The target is a putative acetyltransferase from Roseobacteraceae, possibly a single domain of the full protein. Its binding site spans several strands, their neighbouring loops and the edge of a helix.

Target sequence: MIPRLAHAYEAEAIARLIDAAYQAYRDQGVVLPDVSGGIDRAIAAGQIWVTGRAEVQGVLMVALAPPKAHLMNVAVSPDARGKGLGGKLIGHAVALAQDAGCDEIALATHVDLTGNIALYHHLGWQETGRDGNRVMMSRGL

Starting binder, a helical minibinder of 66 residues: MSRLEYLKSLSAEELREILKSGDLFAFNLIVDFIYTESGDMTYDEVFNMTNDELVAAFQEVVEEQR

Folding the sequences together gives this model.
Amino acid sequence: MIPRLAHAYEAEAIARLIDAAYQAYRDQGVVLPDVSGGIDRAIAAGQIWVTGRAEVQGVLMVALAPPKAHLMNVAVSPDARGKGLGGKLIGHAVALAQDAGCDEIALATHVDLTGNIALYHHLGWQETGRDGNRVMMSRGL
Amino acid sequence: MSRLEYLKSLSAEELREILKSGDLFAFNLIVDFIYTESGDMTYDEVFNMTNDELVAAFQEVVEEQR
Repeated sequence: MIPRLAHAYEAEAIARLIDAAYQAYRDQGVVLPDVSGGIDRAIAAGQIWVTGRAEVQGVLMVALAPPKAHLMNVAVSPDARGKGLGGKLIGHAVALAQDAGCDEIALATHVDLTGNIALYHHLGWQETGRDGNRVMMSRGL
Repeated sequence: MSRLEYLKSLSAEELREILKSGDLFAFNLIVDFIYTESGDMTYDEVFNMTNDELVAAFQEVVEEQR
């Protein structure tokens, strides 16, 4: 299923999906964001892509601002894990960035999300800096 | 109250602590607000600001809108 742009009426479902996807990290004591803000604005700006048929199962938030793109969030419903949706969403973000004429795609992640850091390294991102618990990474396109 | 309006109400020190904690959604909201409302920086320029720079820029834009 190819990701599509989110509709404004999906904002609450998207927020719930993101919150559910991060709950395991909160249970381990990782300080993670409140997902209640900014979704409506990001949808209106064309920054949120979703996948799933009857239910939203994956969410991609990406800013396309050539010459750079910013991967803002990738979240997969716990009920849909193990289907490769995260990789498909990341691949979609890379394709969108390339089609928009970007030469780089950057992201921010959290020092305690070591699995995410390792995944992005494997996919070709490299750390470019840190400020507190925020880890910045970038990949050439 | 939206998360963005909440952030606008905070002191510089409170904002610094939120950003230092690695709150990525607060970071994204602050970056997006500065980028969209300032009008004179690229998204990448704002994204790459330090936490101290983000707090200063965020509060400057908030004050300009009051």

In the starting model, binder helices 3 and 4 lay against the target's strands around His70, Met72 and Ala108, while helices 2 and 5 reached the stretch from Asp131 to Arg134. Every structure and binding outcome here came from computation, not experiment. Each round mutated the current lead, which at first was the starting binder.

## Round 1: L29A

With L29A, predicted binding was essentially unaffected, and the lead stayed as it was. Leu29, in binder helix 3, had rested on the target's Gly37 and Gly38, whereas alanine made no steady contact. Binder Phe25 also lost Val35 and Asn73, Thr36 lost its hydrogen bond to Arg41, and Arg3 picked up Val35. Leucine's packing on the glycines seemed dispensable.

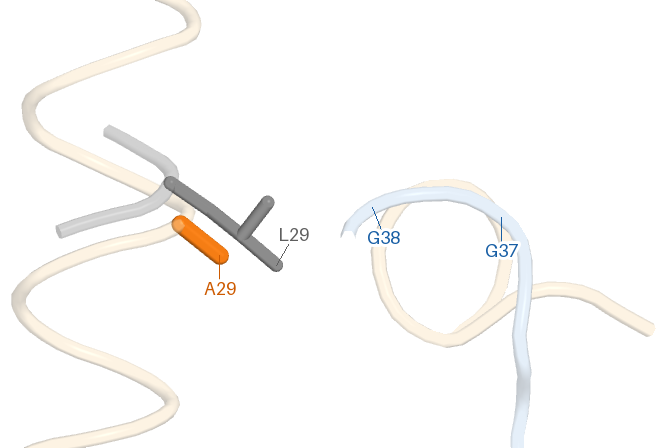
L29A beside target Gly37 and Gly38, with the old side chain in gray, the new one in orange and target residues in blue. Each close-up shows one of several predicted models, with close polar atoms joined by dashes; the description keeps to bonds found in a majority of the models.

## Round 2: L29Y

Predicted binding by the L29Y variant resembled that of the current lead, so it was not adopted. Tyrosine left the glycines, lay against target Asp34 and hydrogen-bonded to the backbone of Asp34 and Val35. With small and large replacements faring alike, position 29 looked permissive.

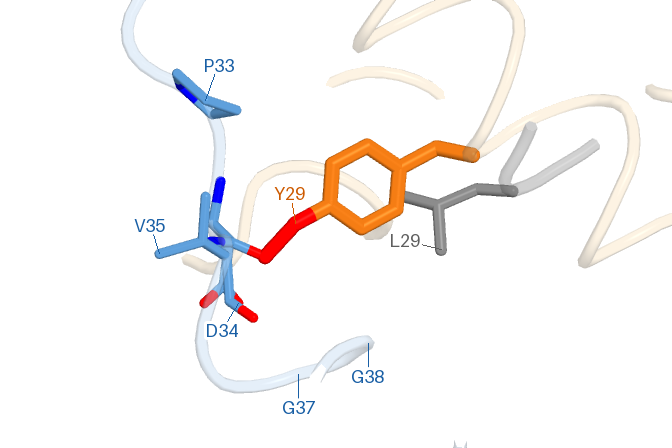
L29Y with the target loop from Pro33 to Val35, plus Gly37 and Gly38.

## Round 3: L54K

With L54K in place, the binder was predicted to fall far short of the current lead, and the mutation was dropped. Leu54, in helix 5, had only grazed target Arg134, and the variant could not be placed on the target with confidence. So marginal a contact explained little. Lysine may have disrupted the binder's own hydrophobic packing or been repelled by the arginine.

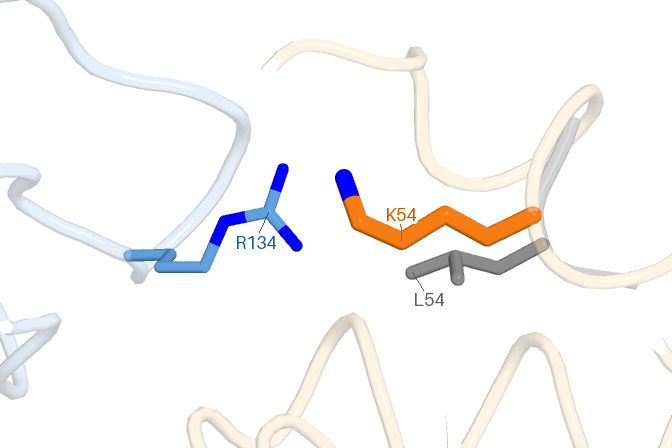
L54K near target Arg134.

## Round 4: F25M+N28W

F25M+N28W was likely a much tighter binder by the prediction, and it became the current lead. Both positions lie in helix 3. Phe25 had touched target Ile18, Val35 and Asn73, of which methionine kept Val35. Asn28 had met only Met72, while tryptophan covered His70 as well. A broad indole ring plausibly suited this strand surface better than a small amide, though the round could not divide the credit between the mutations.

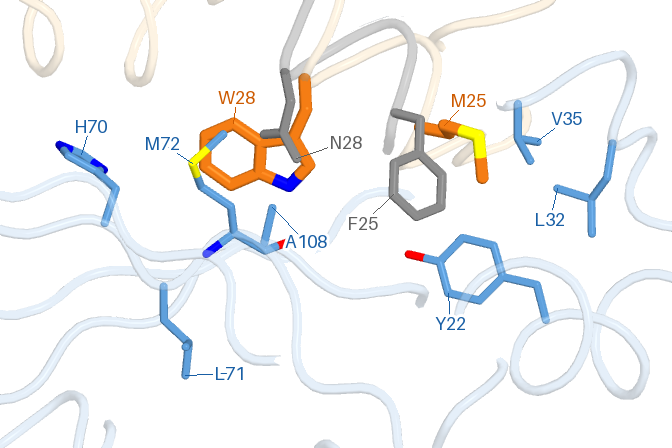
F25M+N28W among target residues including Val35, His70 and Met72.

## Round 5: F47L

Against the current lead, the computed outcome for F47L was a large loss, and Phe47 stayed. From helix 4, its ring had packed against target His70, Ala106, Leu107 and Met136. Leucine reached only His70, and new contacts from binder Leu4 to Arg41 and Phe27 to Met136 did not compensate. Although hydrophobic, leucine was probably too small to span this patch.

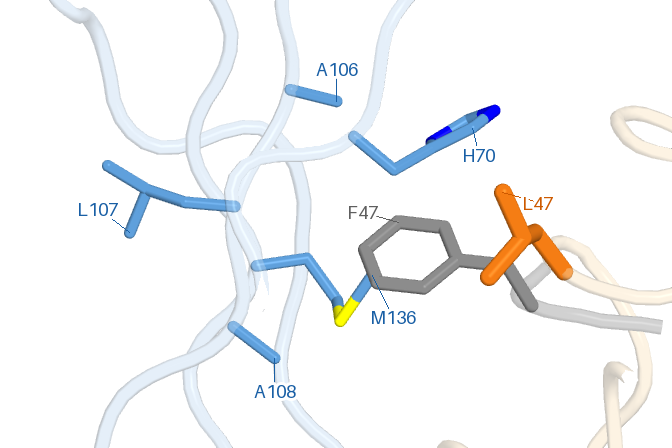
F47L with target His70, Ala106, Leu107, Ala108 and Met136.

## Round 6: K20N+W28V

Under K20N+W28V, predicted binding suffered badly, and neither mutation was kept. Position 20, in helix 2, retained its backbone-to-backbone hydrogen bond with target Asn133. Valine at 28 held on to Met72 but lost the tryptophan's contact with His70. Elsewhere, binder Asp44 gained a hydrogen bond to His70 and Asn51 lost one to Asp131. Removing the large ring was the likelier cause, although the pairing left that unproven.

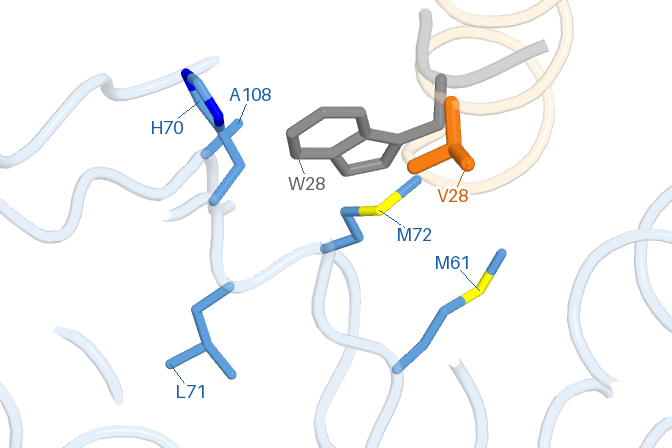
W28V with target Met61, His70, Leu71, Met72 and Ala108.

## Round 7: G22S+N51W

Modelled binding by the G22S+N51W variant trailed far behind that of the current lead, which was retained. No reliable bound arrangement emerged. Binder Gly22 had sat in a loop just brushing target His110, Asn133 and Arg134, while Asn51, in helix 5, had hydrogen-bonded to Asp131 and Arg134. Tryptophan could hardly reproduce that compact polar network, and serine may have strained a turn that needed glycine. Either could have been responsible.

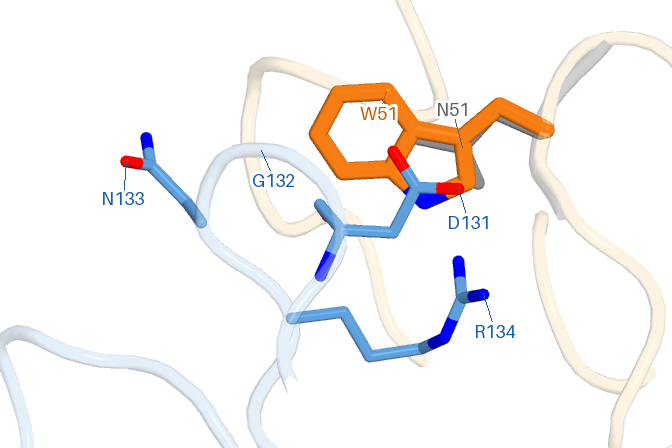
N51W laid onto the earlier design's pose, beside target Asp131 through Arg134.

## Round 8: F47H

Carrying F47H, the binder was expected to underperform the current lead by a wide margin, so Phe47 again stayed. Like leucine, histidine touched target His70 but gave up Ala106, Leu107 and Met136. Neither a smaller polar ring nor an aliphatic chain had replaced phenylalanine, suggesting that the patch needed a broad, nonpolar side chain.

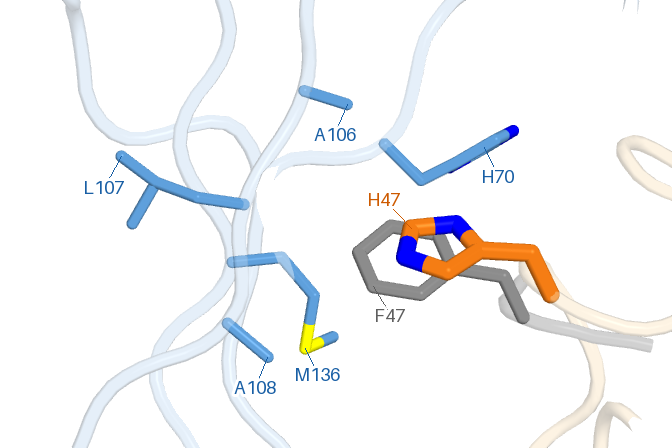
F47H facing target His70, Ala106, Leu107, Ala108 and Met136.

## Round 9: K20M

The prediction for K20M was a tighter binder, and this variant took over as the current lead. The backbone hydrogen bond to target Asn133 persisted, as it had with lysine and asparagine, and methionine added packing against Gly132. Glycine leaves the backbone exposed, and a flexible, uncharged side chain could plausibly settle there more easily than a lysine that prefers to stay solvated.

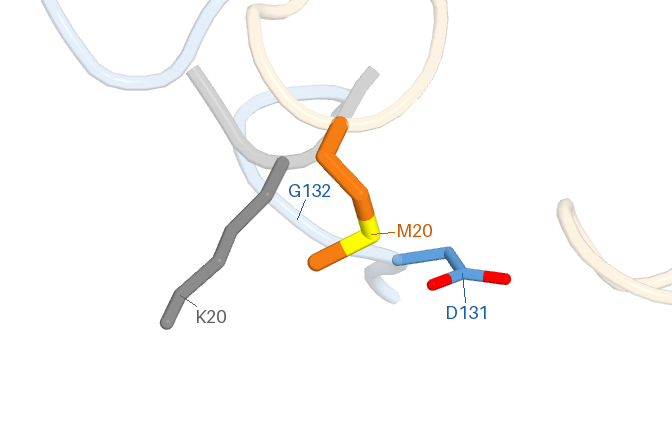
K20M next to target Asp131 and Gly132.

## Round 10: M25F

Relative to the current lead, the predicted outcome for M25F was a loss, and Met25 was kept. In this lead's model, methionine reached target Val35, Ser36, Gly37, Met61 and Asn73. Phenylalanine touched only Ile18 and Val35, though binder Asp44 gained packing on His70 and Phe47 on Ala108. This reversal isolated one of the round 4 mutations and suggested that a flexible chain fitted between loop and strands better than a rigid ring.

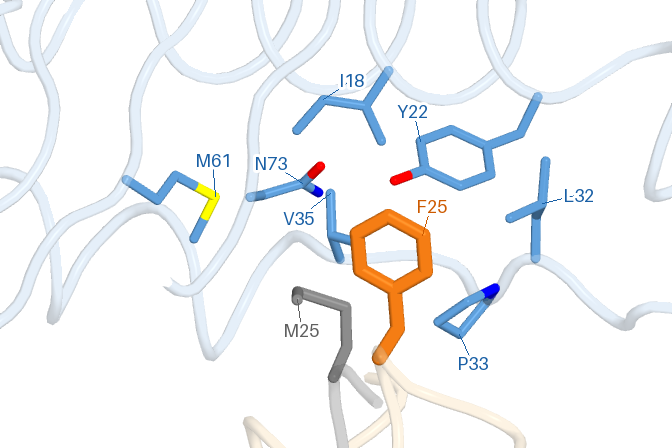
M25F among target residues including Ile18, Val35, Met61 and Asn73.

## Round 11: D32E+Y43L

With D32E+Y43L, predicted binding barely moved, and the lead was unchanged. Glutamate at 32, in helix 3, preserved the salt bridge to target Arg41 and added a hydrogen bond to Gln47. Leucine at 43, in helix 4, kept His70 but lost Ala63 and Ala65. Binder Trp28 lost a hydrogen bond to the Met72 backbone, while Asp44 gained packing on His70 and Phe47 on Ala108. Both mutations may have been neutral, or their effects may have cancelled.

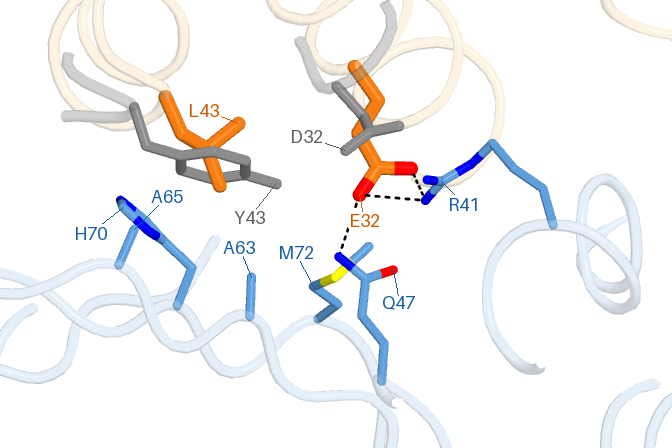
D32E+Y43L with target Arg41, Gln47, Ala63, Ala65 and His70.

## Round 12: S2D+N48Y

Computed binding by the S2D+N48Y variant lagged far behind that of the current lead, and the pair was discarded. Position 2, in the binder's N-terminal loop, had no steady target contact before or after. Neither had Asn48, in helix 4, but tyrosine there hydrogen-bonded to target Thr128 and packed on Thr128 and Met136. Binder Phe47 gained Ala108, and Trp28 lost its bond to the Met72 backbone. Both shifts had been tolerated in round 11, so the contacts left the drop unexplained.

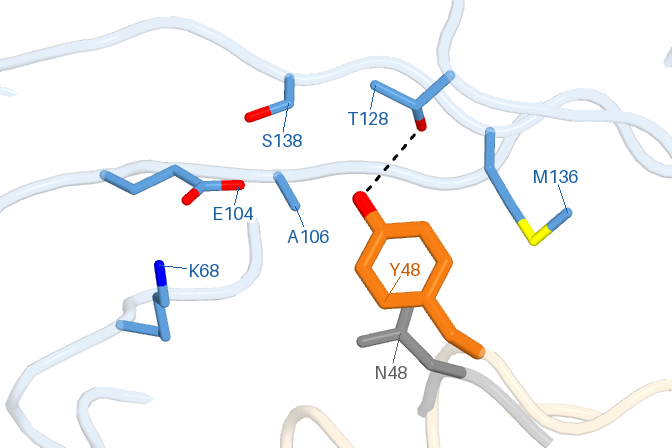
N48Y among target residues including Thr128 and Met136.

## Round 13: S2D+D44Q

With S2D+D44Q in place, the binder appeared weaker than the current lead in the prediction, and it was set aside. Position 2 again stayed clear of the target. Asp44, in helix 4, had formed a salt bridge with target Lys68. Glutamine still packed on that lysine and hydrogen-bonded to His70, but lacked the charge. The missing ion pair was a reasonable explanation, although S2D could have contributed.

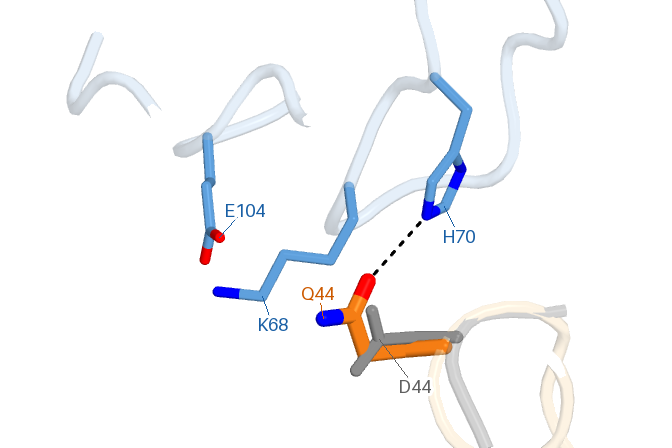
D44Q with target Lys68, His70 and Glu104.

## Round 14: L24V+M49K

L24V+M49K was predicted to bind more loosely than the current lead and was not carried forward. Leu24, in helix 3, had packed against target Ala108, Thr109 and Arg134, and the shorter valine no longer reached the arginine. Loop position 49 only skimmed Arg134 as either methionine or lysine. Binder Met25 also lost Ser36 and Gly37. Thinner packing, valine's poorer fit in a helix or added positive charge near Arg134 could each have played a part.

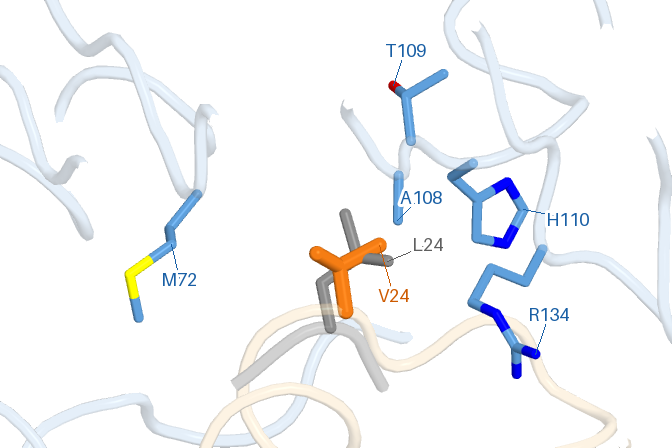
L24V with target Met72, Ala108, Thr109, His110 and Arg134.

## Round 15: N48Y

For N48Y alone, the modelled outcome was a loss against the current lead, so Asn48 remained. Tyrosine again engaged target Thr128 and Met136, and binder Phe47 gained Ala108, but Asn51 lost its hydrogen bond to the Asp131 backbone. The added bulk may have disturbed neighbouring interactions. The drop was smaller than in round 12, hinting that S2D had added to it there despite not touching the target.

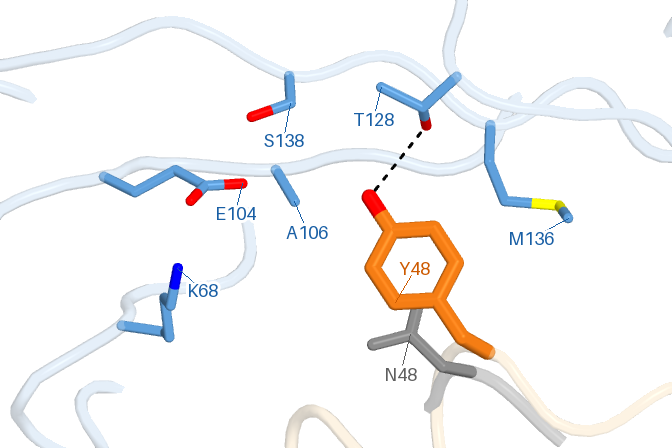
N48Y near target Lys68, Ala106, Thr128 and Met136.

## Round 16: F33R

Predicted binding suffered with F33R, and the lead was left as it was. Phe33, in helix 3, had made only glancing contact with target Arg41, and arginine made no steady contact. Binder Tyr43 lost Ala65, while Arg3 gained packing on Asp34. These shifts offered no clear cause, though charge repulsion from Arg41 or poorer packing within the binder was possible.

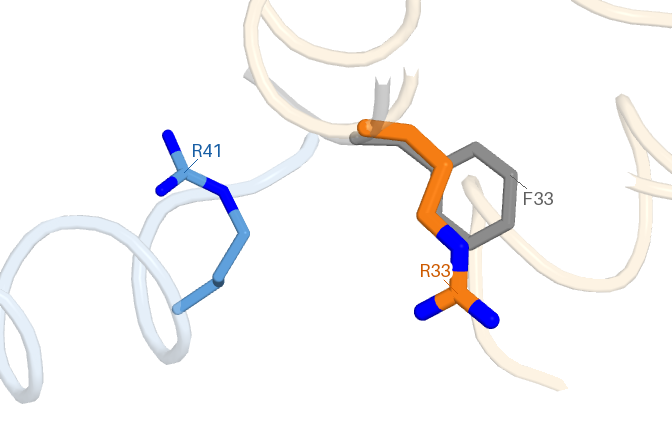
F33R near target Arg41.

## The final design

The best design was the round 9 lead, K20M+F25M+N28W relative to the start. It was predicted to bind far better than the starting binder, with a confidently modelled interface.

Final sequence: MSRLEYLKSLSAEELREILMSGDLMAFWLIVDFIYTESGDMTYDEVFNMTNDELVAAFQEVVEEQR

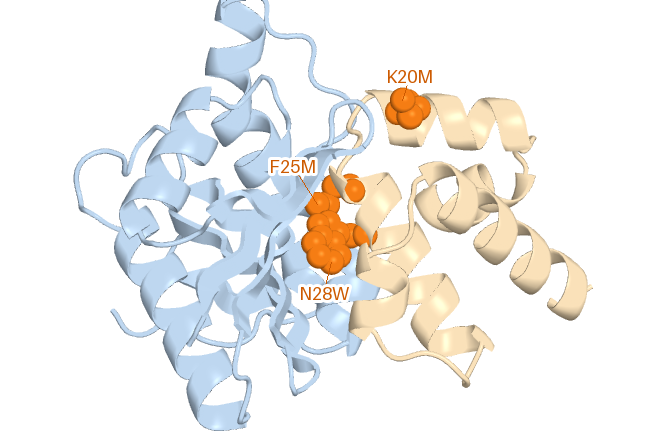
The whole final complex, with the target in pale blue, the binder in pale orange and side chains that differ from the start as orange spheres.

## What the target wants

The predictions favored a largely nonpolar centre. Binder position 47 did best with phenylalanine across target His70, Ala106, Leu107 and Met136, and position 25 with a flexible methionine between the Val35 loop and Met61 and Asn73. Methionine at 20 suited the backbone at Gly132. Paired mutations also pointed, less firmly, to tryptophan at 28 over His70 and Met72 and to leucine at 24 against Ala108, Thr109 and Arg134.

Around that centre, the favored designs had acids at binder positions 32 and 44 facing target Arg41 and Lys68, and a small polar Asn51 bonded to Asp131 and Arg134, though none was tested alone. Position 29 tolerated very different side chains.

The predictions argued against shrinking Phe47, placing tyrosine at 48, or putting positive charges at the hydrophobic positions 33 and 54, even though both lay almost out of the target's reach. They also cautioned against changing Gly22 and Asn51 together. New contacts alone did not guarantee better predicted binding.